Substitutions in a nanobody directed at ribosomal protein uL22

The target was large ribosomal subunit protein uL22 from Candidatus Magasanikbacteria.

Target sequence: MKTAARLKTVRMSVRKVRLVADMVRGMNALEAVTRLQFLRRDAAEPIAKLIQSAVANAEHNHKAEPEKLWISSISADNAGFLKRFRPRAMGRAAEIHKHMAHINLELTDEPKTAKK

Starting nanobody, numbered sequentially along the chain: QVQLQESGGGLVQAGGSLRLSCTTSGLLFSVYTLSWFRQAPGEEREFVGAISAIDGSTDYADSVKGRFTISRDNAKNTFYLQMNSLKTEDTAVYYCAAGLRERARSVEEFRYWGQGTQVTVSS

Modelled complex:
């Protein structure tokens, strides 16, 4: 069984998301959540919540055993940016871009096949 | 097999305090949202409060805010309901529950349940 989940428009750059995504790819899903609970990275919390929600959905919708689910795919896509302005001297403002990401996740309970 | 077991119920006078415990086994405890529900005779099971796993946020029904506190001890696989300033309206069977969704409030969001413990508040 395979199941997918997506978290749209996280207020965080793709680069920051990918650092954490790379750490958990291929891990058992609940173990990944446990590790993310101790990780001091901004992206840890949204990724942990996404994994937890996806496990709950797989259990509810497909009667999957949560302990057997693992992260077969996790990726981040560029979701654009929001313009913001920082105050500067003399009543001026500087434009800054607040980048966003989409996070894609796939869980499966199929056995891993060793391929290199 | 997953087991949840409540303890600490009993009879208490209005204005008093009581602490319920829920001990769990067979779960990877730290990743579960943990909740207390209650059910008075002839009524539906009512949300009392929950503590989420990931962000640690707590949520309480309006009827118990400021009087009840939920806490968890991941090392002991146990979570608690501290009930203060008890009222006769708090009389019910109290259930502990566990589920994998953050900020869950509804019965359907919790897969695992205890058998319940009676709390009776006399005037």
């Amino acid at each position: 069984m395979k199941t997918a989940a997506r978290l749209k428009t996280v207020r965080m750059s793709v680069r920051k998301v990918r650092l954490v995504a790379d750490m958990v790819r291929g891990m058992n899903a609940l173990e990944a959540v446990t590790r993310l609970q101790f990780l001091r990275r901004d992206a840890a919390e949204p990724i942990a919540k996404l994994i937890q929600s996806a496990v709950a959905n797989a259990e509810h919708n497909h009667k999957a055993e949560p302990e057997k689910l693992w992260i077969s795919s996790i990726s981040a896509d560029n979701a654009g940016f929001l313009k913001r302005f920082r105050p500067r001297a003399m009543g001026r403002a500087a434009e800054i871009h607040k980048h966003m990401a989409h996070i894609n996740l796939e869980l499966t309970d199929e056995p891993k096949t060793a391929k290199k | 097999q997953v087991q949840l077991q409540e303890s600490g119920g009993g009879l208490v006078q209005a204005g008093g305090s009581l602490r319920l415990s829920c001990t769990t086994s067979g779960l990877l405890f730290s990743v579960y949202t943990l909740s207390w529900f209650r059910q008075a005779p002839g009524e539906e099971r009512e949300f009392v409060g929950a503590i989420s796993a990931i962000d640690g946020s707590t949520d309480y029904a309006d009827s118990v805010k400021g009087r009840f506190t939920i806490s968890r001890d991941n090392a002991k696989n146990t979570f608690y309901l501290q009930m203060n300033s008890l009222k006769t309206e708090d009389t019910a069977v109290y259930y502990c529950a566990a589920g994998l969704r953050e900020r869950a409030r509804s019965v359907e969001e919790f897969r695992y349940w205890g058998q319940g413990t009676q709390v009776t508040v006399s005037s």

All structures and binding effects described here came from computer prediction rather than laboratory measurement.

The first variant combined L28F in CDR1 with R111F in CDR3. With the starting nanobody as the template for comparison, the predicted outcome was a loss. Binder Leu28 had rested against the target's Leu30, and the larger phenylalanine also reached Glu31 and Glu67. Binder Phe111 lay against the target's Ala56, Glu59 and Pro66, but an uncharged ring could not keep the salt bridge that arginine had made with Glu59. The template was retained.

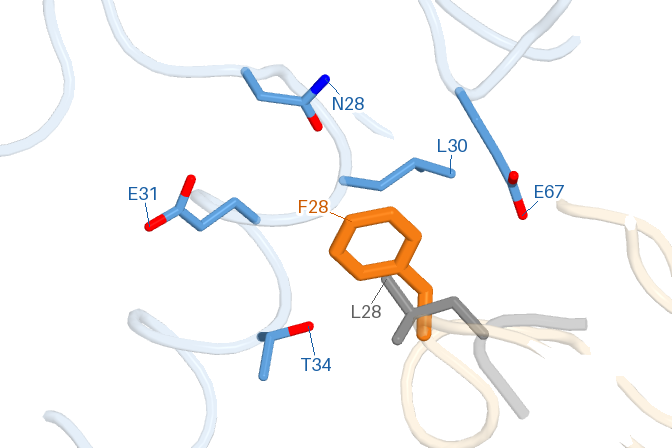
Close-up of L28F near target Leu30, Glu31 and Glu67, with the old side chain in gray, the new one in orange and target residues in blue. Throughout, dashed lines are the polar contacts of just the one model drawn; the text counts only contacts that most of the models share.

For the variant with L28F alone, the predicted strength of binding grew. The ring again extended from the target's Leu30 to Glu31 and Glu67, probably covering more of this helical surface than leucine could. Separating the two substitutions pointed to R111F as the cause of the earlier loss, plausibly through the missing salt bridge. The L28F variant became the template.

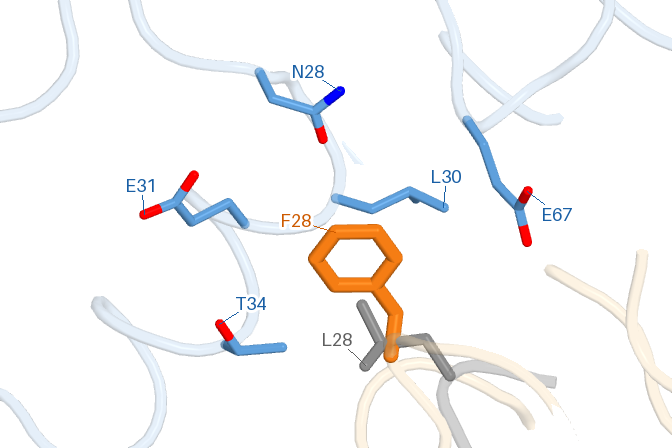
Close-up of L28F with target Leu30, Glu31 and Glu67.

Judged against this template, D55G in CDR2 with R101G in CDR3 conferred greatly diminished binding in the model. Binder Asp55 had formed a salt bridge with the target's Lys49, while binder Arg101 had lain against Ala56 and hydrogen bonded to Asn57. Glycine has no side chain to do either job, and neither position kept a stable contact. Both losses may have mattered, as may the added loop flexibility. The pair was discarded.

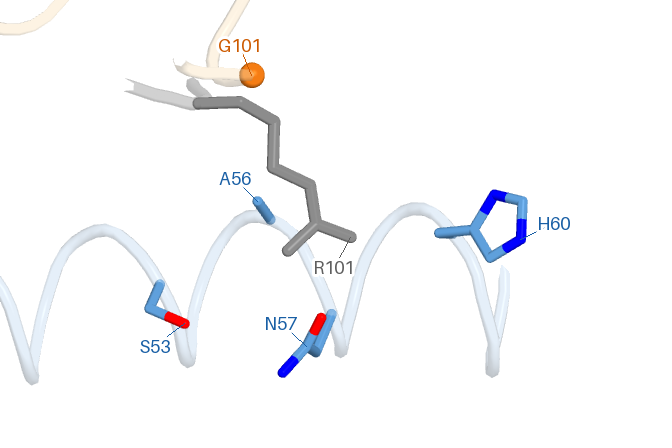
Close-up of R101G with target Ala56 and Asn57.

Following A53Y and D55S, both in CDR2, the nanobody was predicted to bind far more weakly. In the template, the backbone of binder Ala53 hydrogen bonded to the target's Gln37, and binder Asp55 paired with Lys49. The variant could not be placed reliably on the target, so its contacts offered no explanation. Crowding by tyrosine and loss of the negative charge were both possible causes. The template stayed unchanged.

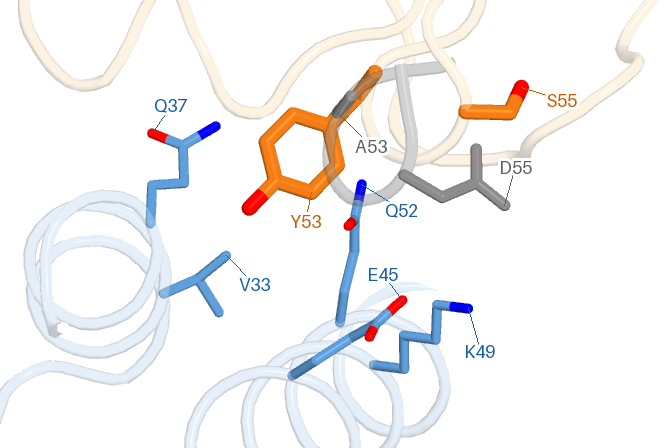
Close-up of A53Y and D55S with target Gln37, Glu45 and Lys49.

Computationally, the variant carrying F28W and S30N in CDR1 compared very unfavorably with the template. Despite its size, binder Trp28 touched the target's Leu30 and Glu31 without reaching Glu67. Binder Asn30 kept the backbone hydrogen bond to the target's Gln37 but lost the one serine had added, and binder Glu102 came away from Gln52. Either larger side chain may have fitted poorly, and neither was kept.

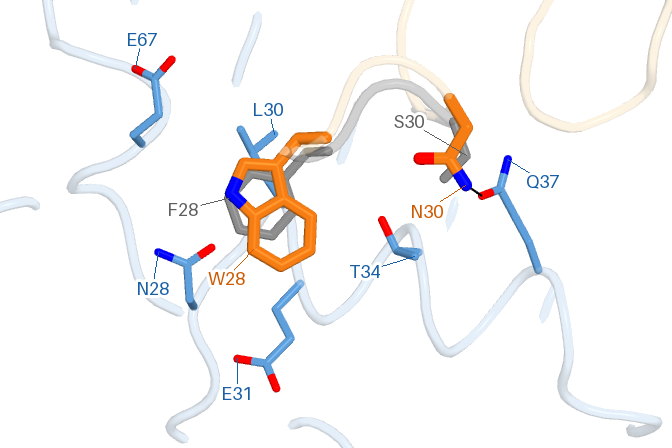
Close-up of F28W and S30N with target Leu30, Glu31, Gln37 and Glu67.

I'd call the next CDR1 pair, V31A and T33N, a predicted winner. Binder Ala31 kept the backbone hydrogen bond to the target's Gln52 and the contact with Val33, while exchanging Thr34 for Leu30. Binder Thr33 had only grazed Gln52, whereas asparagine hydrogen bonded to it, an interaction well suited to two amide side chains.

The surrounding loop adjusted too. Binder Phe28 reached the target's Asn28, binder Tyr32 met Leu30, and binder Ser30 moved a hydrogen bond from Gln37 to Thr34, although binder Glu102 lost its hold on Gln52. The smaller alanine may have let CDR1 settle differently, but the credit could not be divided. Both substitutions entered the template.

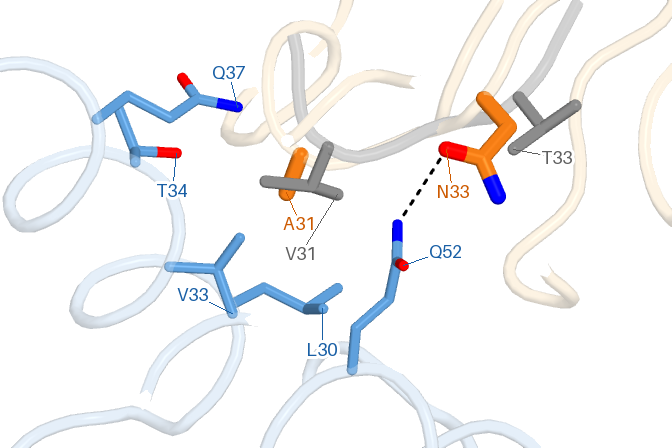
Close-up of V31A and T33N with target Leu30, Val33, Thr34 and Gln52.

The predicted outcome for N33S in CDR1 with R111H in CDR3, relative to the new template, was a large loss. The shorter binder Ser33 only brushed the target's Gln52, giving up the hydrogen bond. Binder His111 still touched and hydrogen bonded to the target's Glu59, but histidine is mostly uncharged at neutral pH, and the salt bridge disappeared. As with R111F, keeping contact seemed a poor replacement for keeping charge, although N33S could have shared the blame. Neither was adopted.

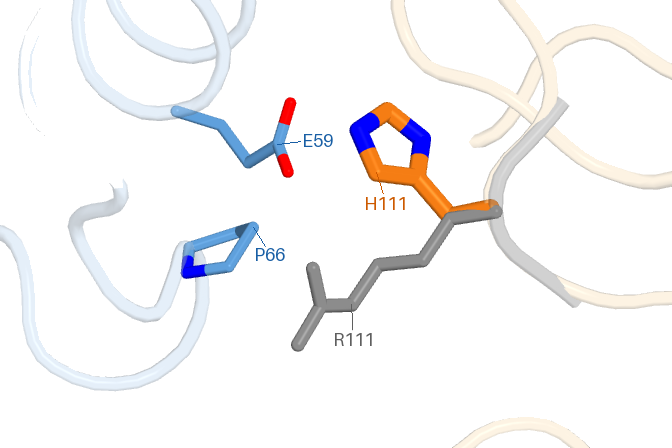
Close-up of R111H with target Glu59 and Pro66.

For the variant with F28Y in CDR1 and A53T in CDR2, the computed strength of binding rose. Binder Tyr28 touched the target's Asn28, Leu30 and Glu31, as phenylalanine did in the template, and also reached Glu67. A ring tipped with a hydroxyl plausibly suited this patch, where a leucine lies among polar residues. Binder Thr53 hydrogen bonded to the target's Gln37 through its side chain, replacing alanine's backbone bond, and binder Glu102 settled against Lys49. Either substitution could have driven the gain, and both were carried into the template.

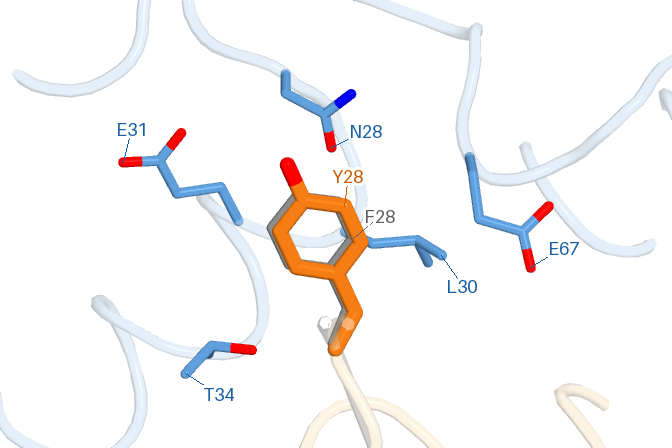
Close-up of F28Y with target Asn28, Leu30, Glu31 and Glu67.

Against that template, A31I in CDR1 with D55M in CDR2 conferred much poorer predicted binding. Binder Ile31 added a contact with the target's Thr34, but binder Ser30 lost its hydrogen bond to that residue and binder Tyr32 left Leu30. This partly reversed the adjustment seen when alanine arrived, suggesting that position 31 had little room to spare. Neutral binder Met55 hardly reached the target's Lys49 and could form no salt bridge. The variant was set aside.

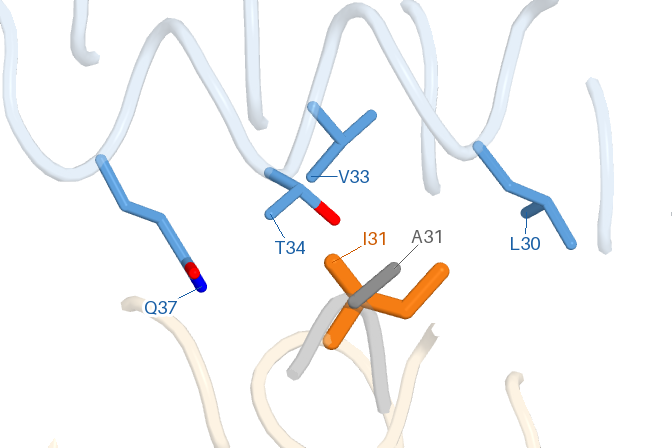
Close-up of A31I with target Leu30, Val33 and Thr34.

After L27V in CDR1 and T53N in CDR2, the nanobody was expected to bind more weakly. Binder Leu27 had skimmed the target's Glu67, but valine made no lasting contact, and neighboring Tyr28 also lost touch with Glu67. Binder Asn53 hydrogen bonded to the target's Gln52 in place of Gln37. A new bond thus came at the price of an old one, and the pair was not kept.

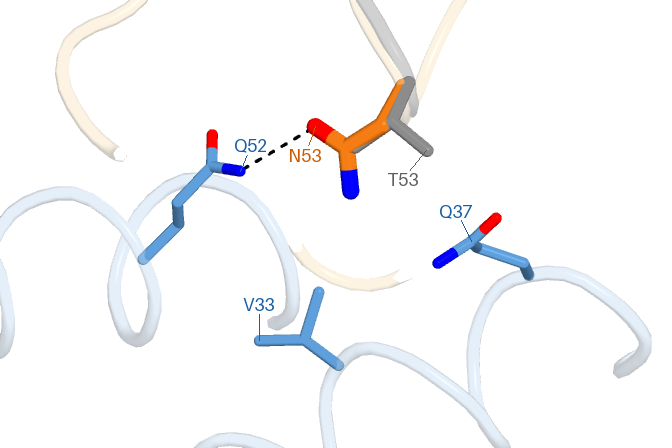
Close-up of T53N with target Gln37 and Gln52.

In the model, the variant carrying L100G and Y112F in CDR3 bound much less favorably than the template. Binder Leu100 had nestled against the target's Gln52, Val55, Ala56 and Pro66, a largely nonpolar surface that glycine could not cover. Removing the hydroxyl from binder Tyr112 eliminated its hydrogen bond to the target's Glu67. Contacts were lost in CDR1 and CDR2 as well, suggesting that the disturbance spread. The template was retained.

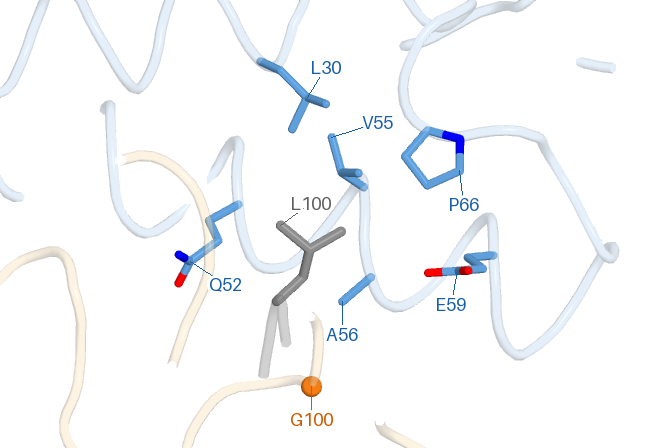
Close-up of L100G with target Gln52, Val55, Ala56 and Pro66.

I'd rate Y28I, made alone in CDR1, a loser for predicted binding. Binder Ile28 held on to the target's Leu30 but no longer touched Asn28, Glu31 or Glu67. Together with the earlier gain from L28F, this supported the inference that a flat six-membered ring covered the patch better than a branched aliphatic side chain. Tyr28 stayed in the template.

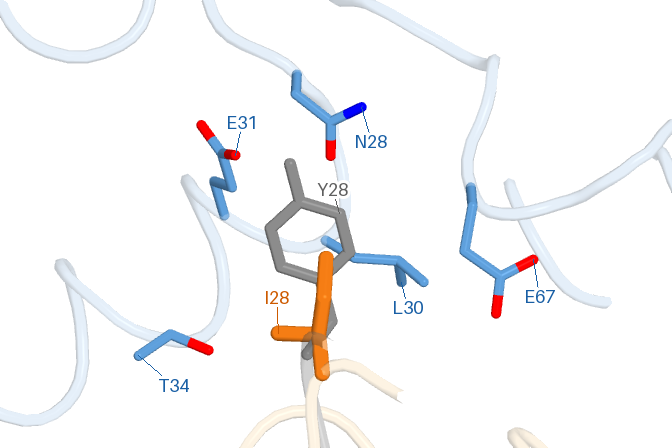
Close-up of Y28I with target Asn28, Leu30, Glu31 and Glu67.

When Y28I was paired with S52G in CDR2, the computed outcome relative to the template was a loss. This time binder Ile28 touched the target's Leu30 and Glu67 and made a backbone hydrogen bond to the latter, but still missed Asn28 and Glu31. Binder position 52 had no consistent target contact as either serine or glycine, while binder Asn33 lost its bond to the target's Gln52. Glycine did not rescue the isoleucine variant, and both substitutions were dropped.

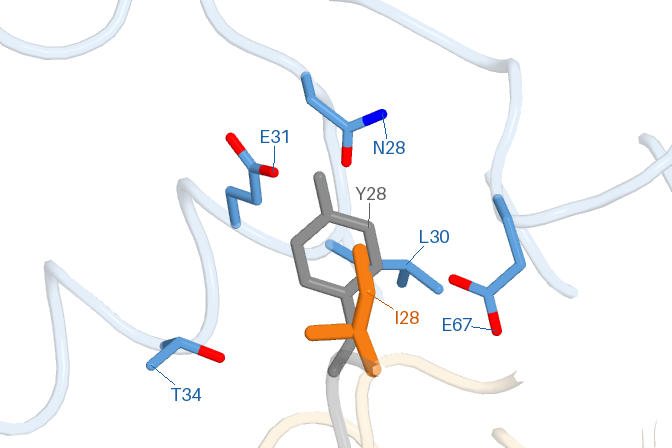
Close-up of Y28I, from the variant that also carried S52G, with target Leu30 and Glu67.

For the variant with D55E in CDR2 and L100V in CDR3, the modelled strength of binding shrank. Binder Glu55 preserved the salt bridge with the target's Lys49 and, like aspartate, sat near the similarly charged Glu45. The shorter binder Val100 kept the target's Val55 and Ala56 but fell short of Gln52 and Pro66, and binder Asn33 also lost its bond to Gln52. Reduced reach at position 100 was a plausible cause, though it was not isolated. The template did not change.

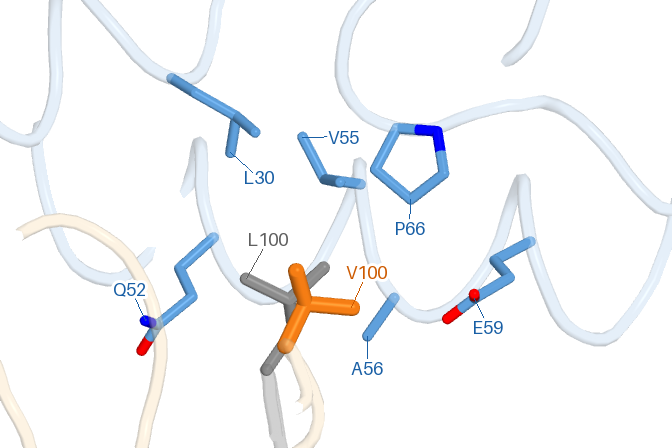
Close-up of L100V with target Gln52, Val55, Ala56 and Pro66.

Measured against the template, Y28R with N33G in CDR1 conferred sharply reduced binding in the prediction. Binder Arg28 looked well matched, hydrogen bonding to the target's Asn28, touching Leu30 and Glu31, and forming a salt bridge with Glu67. Binder Gly33, however, gave up the hydrogen bond to the target's Gln52. The new polar contacts evidently did not offset the loss of the ring, the asparagine or both, and the variant was discarded.

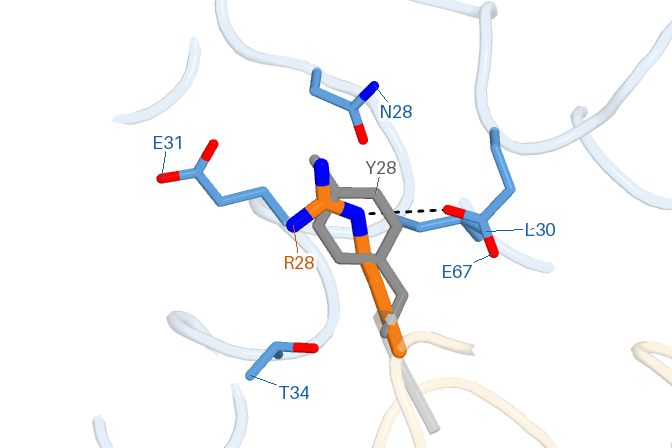
Close-up of Y28R with target Asn28, Leu30, Glu31 and Glu67.

Following Y28L and T53A, which restored the starting residues at these CDR1 and CDR2 positions, the nanobody was predicted to bind less strongly. Binder Leu28 touched the target's Leu30 and Glu31 but not Asn28 or Glu67. Binder Ala53, lacking a hydroxyl, made only faint contact with the target's Gln37 and Gln52. This agreed with the earlier gains at these positions, so tyrosine and threonine were kept.

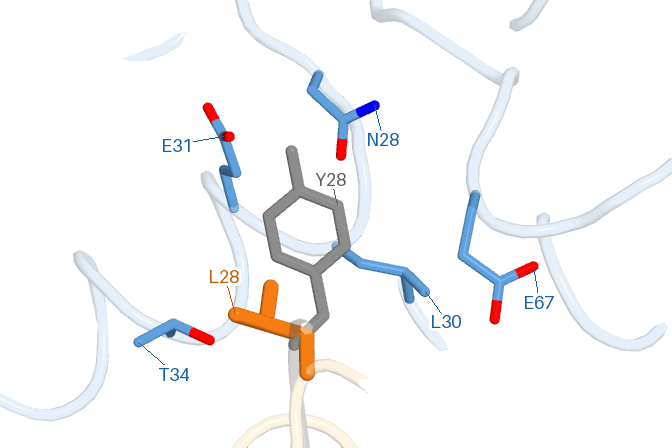
Close-up of Y28L with target Asn28, Leu30, Glu31 and Glu67.

Computationally, the variant carrying A31Q in CDR1 and D55K in CDR2 fared far worse than the template. Binder Gln31 hydrogen bonded to the target's Thr34 and Gln37 but lost the backbone bond to Gln52. Binder Ser30 and Thr53 lost their bonds to Gln37, and binder Asn33 its bond to Gln52, suggesting that glutamine had disrupted the existing network. Binder Lys55 made no persistent contact, as might be expected of a positive charge placed near the target's Lys49. Neither substitution was kept.

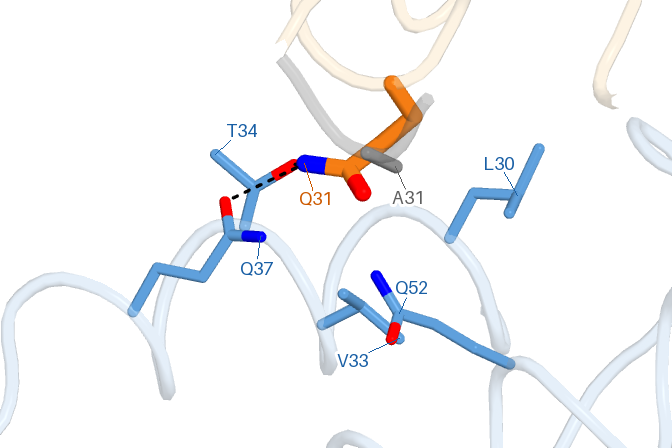
Close-up of A31Q with target Thr34, Gln37 and Gln52.

The best design overall was therefore the template carrying L28Y, V31A, T33N and A53T. It had a confidently modelled interface and was predicted to bind far better than the starting nanobody.

Final sequence: QVQLQESGGGLVQAGGSLRLSCTTSGLYFSAYNLSWFRQAPGEEREFVGAISTIDGSTDYADSVKGRFTISRDNAKNTFYLQMNSLKTEDTAVYYCAAGLRERARSVEEFRYWGQGTQVTVSS

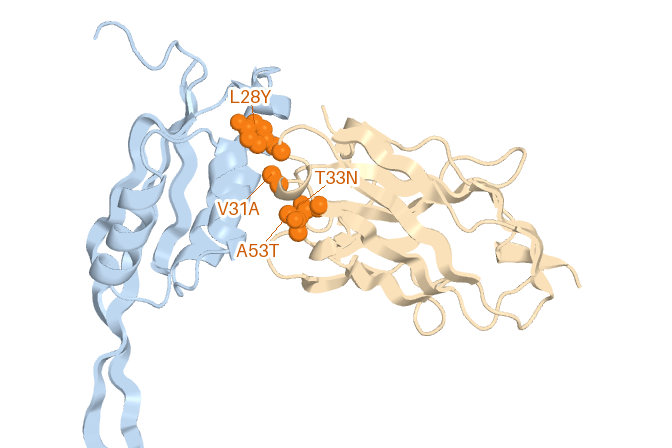
The whole final complex, with the target in pale blue, the binder in pale orange and side chains that differ from the start as orange spheres.

On this mostly helical face of uL22, the predictions favored tyrosine or phenylalanine at binder position 28, spread over the target's Leu30 and its polar neighbors. They favored a small Ala31 beside the target's Leu30 and Val33, with compact polar residues nearby: binder Ser30 bonding to Thr34 and Gln37, Asn33 to Gln52, and Thr53 to Gln37. Binder Leu100 supplied nonpolar coverage around the target's Val55, Ala56 and Pro66, and binder Ile54, which was never varied, lay between Val33 and Lys49.

The favored design also matched the target's charges, with binder Asp55 and Glu102 facing Lys49 and binder Arg111 facing Glu59. Binder Arg101 and Tyr112 added hydrogen bonds to the target's Asn57 and Glu67. Every variant that removed the negative charge at position 55 had much weaker predicted binding, although each carried a second substitution.

The predictions argued most directly against aliphatic residues at binder position 28 and against exchanging Arg111 for phenylalanine. With less certainty, because the substitutions came in pairs, they discouraged tryptophan at 28, bulky residues at 31 or 53, and shorter side chains at 33, 100 or 101. Throughout, they tended to favor new contacts that left the existing salt bridges intact.